Interviewer: The target is a DUF3227 domain-containing protein from Candidatus Bathyarchaeota archaeon: MGRDPFEVFWEDPGAFYRELERVFGVGAKVLIKLLVSRINSEFGLNMSSERFVELMQRGDESSVEEIRSFLTKIAESCRGKGGNI

The starting antibody Fv, numbered sequentially along each chain, is: VH: DVQLQESGPSLVKPSQTLSLTCSVTGDSVSSRWWSWIRKFPGNRLEYMGYVDKKGSTFYNPSLKSRISITRDTSKNQYYLDLNSVTTEDTATYYCANLSRYYWGQGTLVTVSA VL: DIVLTQSPATLSVTPGNSVSLSCRASQSVKSFLHWYQQKSHESPRLLIKYADDLASGIPSRFRGRGRGTRFRLSINSVETEDFGMYFCQQFYSENITFGGGTKLEIK

Designer: Every structure and effect here comes from comparing computed models, with nothing measured.

Interviewer: Heavy R100, in CDR-H3, only grazes the target's E65. Briefly, what does R100H do to predicted binding?

Designer: Essentially nothing. Histidine grazes E65 too, so there seems to be little at stake. The starting design remains the running best.

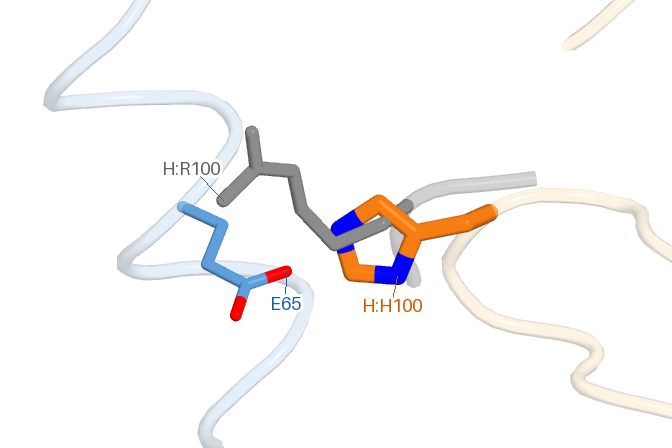
Heavy R100H beside target E65, with the old side chain gray, the new one orange and target residues blue. The close-ups each come from a single predicted structure, whose polar contacts are dashed; the discussion ignores those that don't recur across predictions.

Interviewer: Light Y50, in CDR-L2, rests against target R51, L55 and E66, with a backbone hydrogen bond to R51. Is Y50W predicted to be stronger, weaker or unchanged?

Designer: Weaker. The mutant has no reliable placement, so I can't describe new contacts. Tryptophan may be too bulky for this spot.

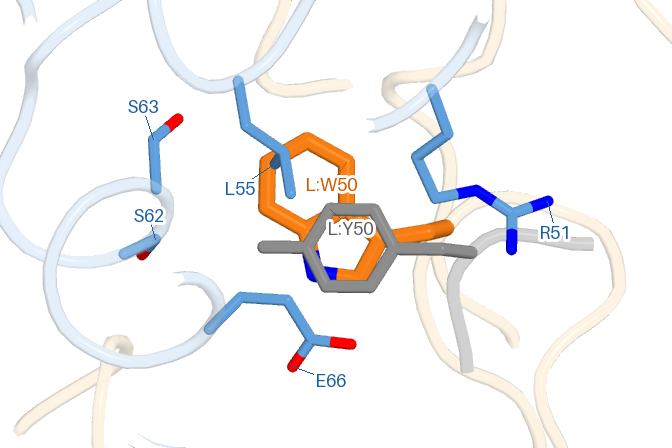
Light Y50W with target R51, L55 and E66.

Interviewer: Light S31, in CDR-L1, touches target R51 and hydrogen-bonds to E54. Does S31R compromise predicted recognition?

Designer: Yes, and the binding arrangement becomes uncertain. Arginine could in principle pair with E54, but it probably crowds a site suited to a small side chain and brings positive charge near R51.

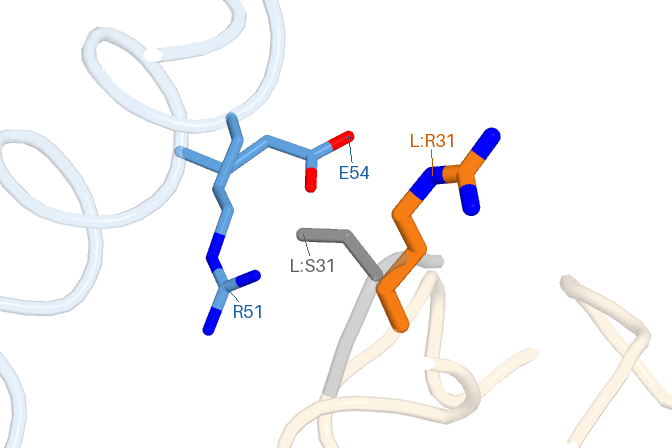
Light S31R with target R51 and E54.

Interviewer: Light K49, a framework residue, lies against target E66 and forms a salt bridge with it. Is the K49Y mutant expected to hold on as well?

Designer: No, less well, and its position is unresolved. Tyrosine cannot supply the positive charge that E66 appears to favor.

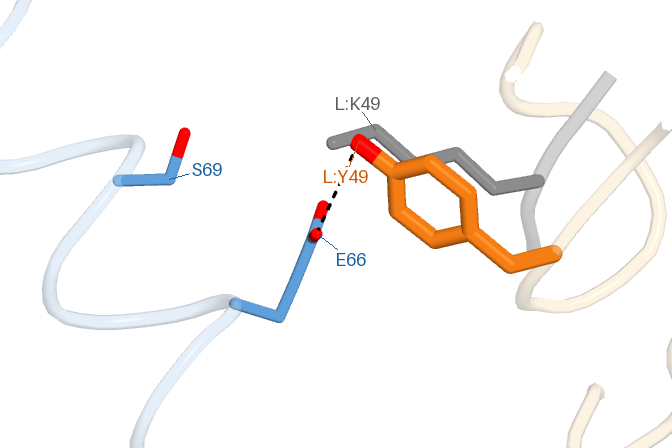
Light K49Y with target E66 and S69.

Interviewer: Suppose light Y50, with its ring against target R51, L55 and E66, becomes serine. Would Y50S be a poorer binder in the model?

Designer: Yes, a poorer one, with no dependable geometry. Serine keeps a hydroxyl but presumably lacks the surface and reach of tyrosine.

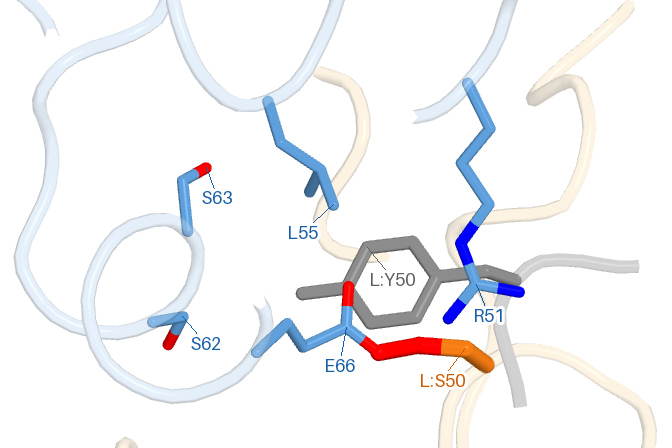
Light Y50S with target R51, L55 and E66.

Interviewer: Heavy R32, in CDR-H1, makes a salt bridge with target E65. What is the predicted effect of R32K?

Designer: About none, so the swap isn't kept. Lysine only brushes target E61 and E65, while light R67 gains a salt bridge with target E50. That may compensate, or a positive charge near the glutamates may be enough.

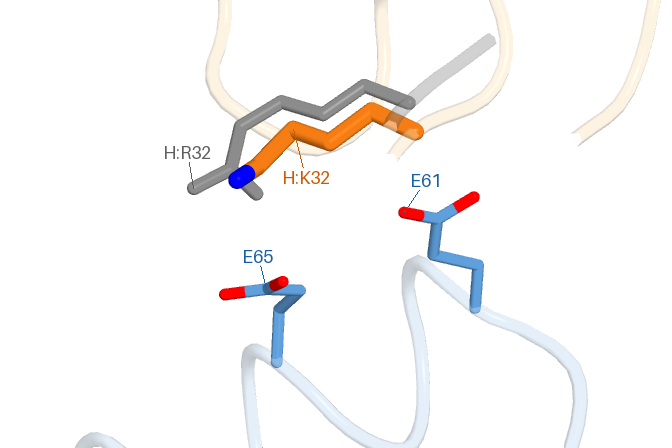
Heavy R32K with target E61 and E65.

Interviewer: Take that same arginine, paired with target E65, and make heavy R32D. Stronger, weaker or no change in the prediction?

Designer: Weaker, and the model cannot settle on a placement. Aspartate would face acidic neighbors, so repulsion is a likely reason. With the lysine result, this suggests charge matters more than the particular salt bridge.

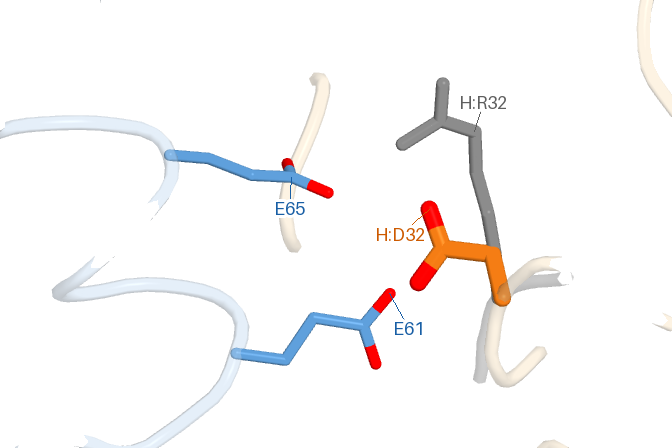
Heavy R32D laid onto the earlier design's pose, with target E61 and E65.

Interviewer: Next door, heavy W33 leans on target E61. Does W33K harm modelled recognition?

Designer: No, predicted recognition improves, and this mutant becomes the running best. K33 makes a backbone hydrogen bond with E61, although light D53 loses its salt bridge to target R51. A flexible, positive residue plausibly suits this acidic stretch better than a large ring, even without a salt bridge of its own.

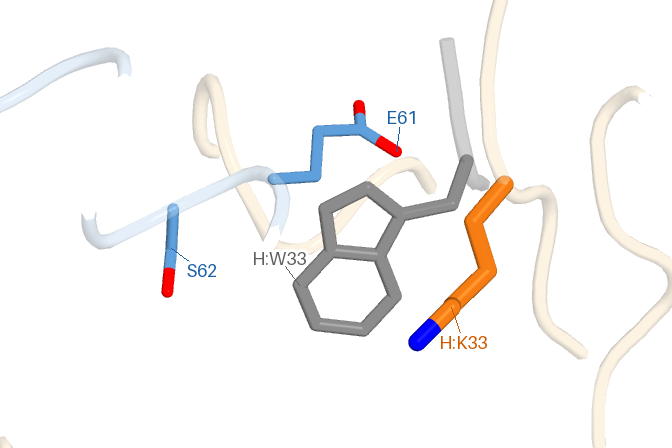
Heavy W33K with target E61 and S62.

Interviewer: With heavy K33 in place, light Y50 keeps its contacts with target R51, L55 and E66 and also hydrogen-bonds to S62. Should Y50I hold the target just as well?

Designer: No, it is predicted to hold far less well. Isoleucine still touches R51, L55 and E66, but the hydrogen bonds disappear and the binder shifts on the target. Hydrophobic contact alone seems insufficient.

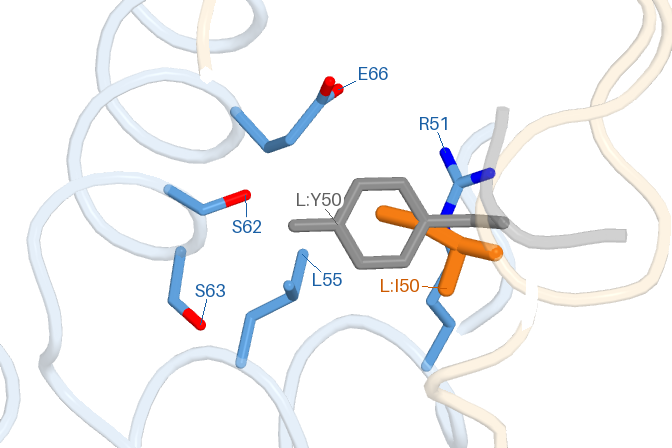
Light Y50I with target R51, L55, S62 and E66.

Interviewer: Suppose light Y50N replaces that tyrosine, with its packing and its bonds to target R51 and S62. Would predicted binding be poorer?

Designer: Yes, far poorer, with no trustworthy arrangement. Asparagine can form hydrogen bonds, but it is probably too short to span what the ring covers.

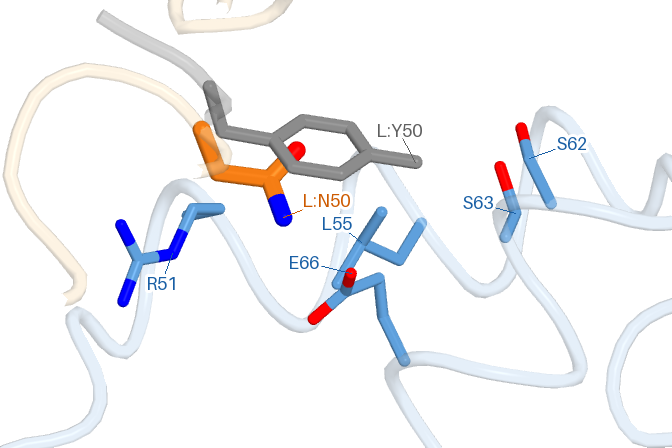
Light Y50N with target R51, L55, S62 and E66.

Interviewer: Heavy S99, in CDR-H3, sits against target E61 and S62 and hydrogen-bonds to the backbone of S62. In brief, S99K and computed binding?

Designer: It impairs it greatly, and the mutant can't be placed reliably. Despite the acidic surroundings, lysine probably doesn't fit where serine approaches the target's backbone so closely.

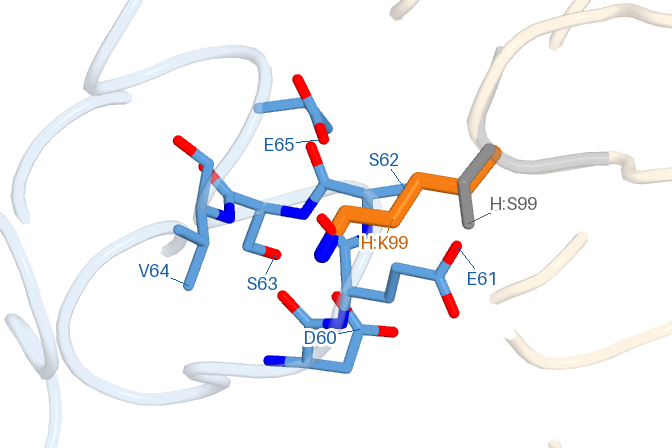
Heavy S99K laid onto the earlier design's pose, with target E61, S62 and E65.

Interviewer: Light F91, in CDR-L3, has a backbone hydrogen bond to target R58. Where does the prediction put F91D: stronger, weaker or unchanged?

Designer: Stronger, so it joins heavy K33 in the running best. Aspartate keeps the backbone bond and adds a salt bridge with R58, the likely source of the gain. Heavy S99 also gains a hydrogen bond to target E61, while light Y50 loses its bond to S62 and light Y92 loses a backbone bond to R58.

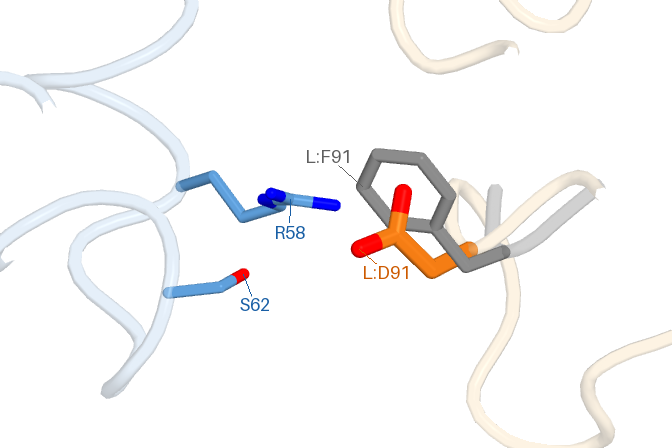
Light F91D with target R58 and S62.

Interviewer: The neighboring light Y92 now barely reaches target R58. Does Y92T compromise recognition in the model?

Designer: No, predicted recognition improves, and the swap is carried into the running best. Threonine barely reaches R58 either, so its own contacts don't explain the gain. Light Y50 acquires a hydrogen bond to R58, which hints at an indirect effect.

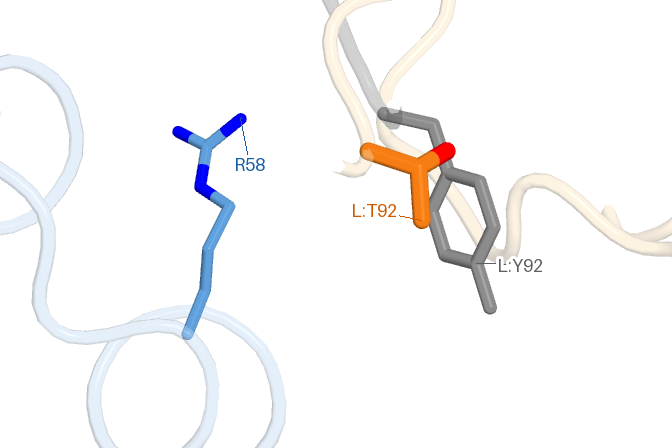
Light Y92T with target R58.

Interviewer: In this background, light Y50 lies against target R51, L55 and E66 and hydrogen-bonds to R51 and R58. Is Y50N expected to hold on as well as that?

Designer: No, less well. Asparagine touches R51 and hydrogen-bonds to E66, but gives up L55 and the bonds to both arginines. Heavy S99 loses a hydrogen bond to target S62, and light D91 ends up near the like-charged target D60. Tyrosine seems to combine packing and polar reach in a way the replacements don't.

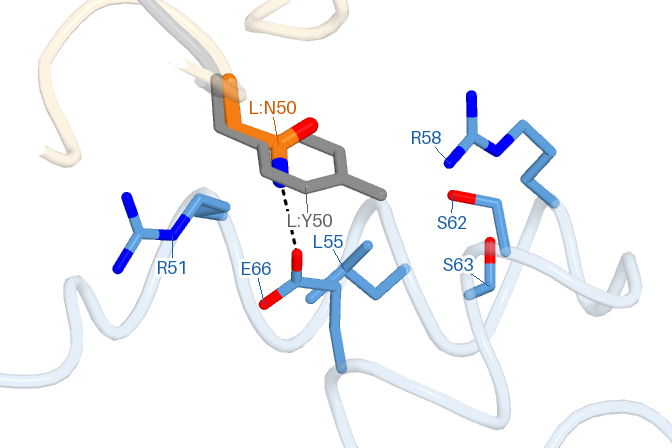
Light Y50N with target R51, L55, R58 and E66.

Interviewer: Light D91 has its salt bridge and backbone bond with target R58. Suppose it becomes tyrosine. Would D91Y be a poorer predicted binder?

Designer: Yes, far poorer. The backbone bond survives, and light T92 gains one to R58, but the salt bridge goes. So do the hydrogen bonds from light Y50 to R58 and from heavy S99 to target S62. Aspartate outdoes both phenylalanine and tyrosine here, which points to its negative charge, perhaps helped by its small size.

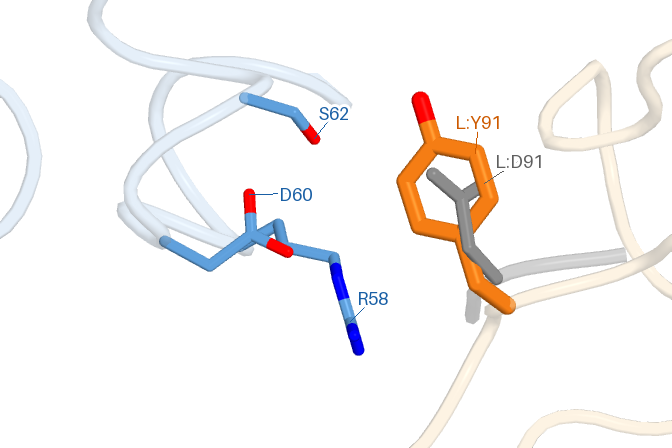
Light D91Y with target R58, D60 and S62.

Interviewer: Which design comes out best overall?

Designer: The one carrying heavy W33K, light F91D and light Y92T. It has a confidently modelled interface and is predicted to bind far better than the start: VH: DVQLQESGPSLVKPSQTLSLTCSVTGDSVSSRKWSWIRKFPGNRLEYMGYVDKKGSTFYNPSLKSRISITRDTSKNQYYLDLNSVTTEDTATYYCANLSRYYWGQGTLVTVSA VL: DIVLTQSPATLSVTPGNSVSLSCRASQSVKSFLHWYQQKSHESPRLLIKYADDLASGIPSRFRGRGRGTRFRLSINSVETEDFGMYFCQQDTSENITFGGGTKLEIK

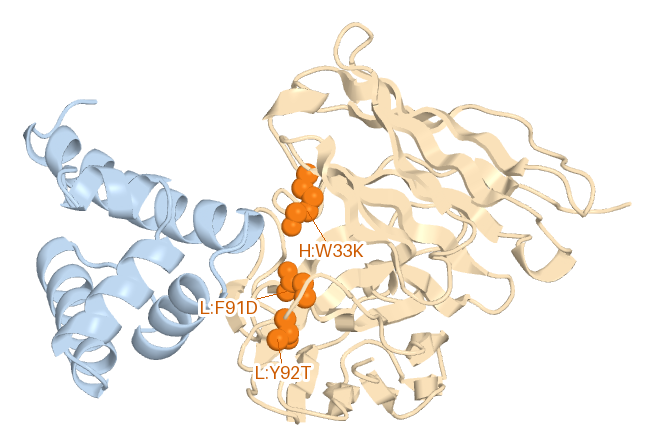
The whole final complex, with the target pale blue, the binder pale orange and the side chains that differ from the start as orange spheres.

Interviewer: What does this target want from a binder?

Designer: The predictions favor matching charges across a mostly helical surface. Target R58 prefers aspartate at light 91, with threonine favored over tyrosine beside it at light 92. Light 50 needs tyrosine, which lies across target R51, L55 and E66 and hydrogen-bonds to R51 and R58.

The target's glutamates favor positive partners: lysine at light 49 for E66, arginine or lysine at heavy 32 near E65, and lysine at heavy 33 by E61. Heavy R100 also pairs with E65 in the final model, though histidine does about as well in the starting design. Light R67 pairs with target E54 and light D52 with R51, but neither is tested by a swap.

Fit appears to limit where charge helps, since the small serines at light 31 and heavy 99 are favored over long basic side chains. The predictions also argue against an acid at heavy 32, losing the charge at light 49, an aromatic ring at light 91, and trading light Y50 for something bulkier, smaller or purely hydrophobic.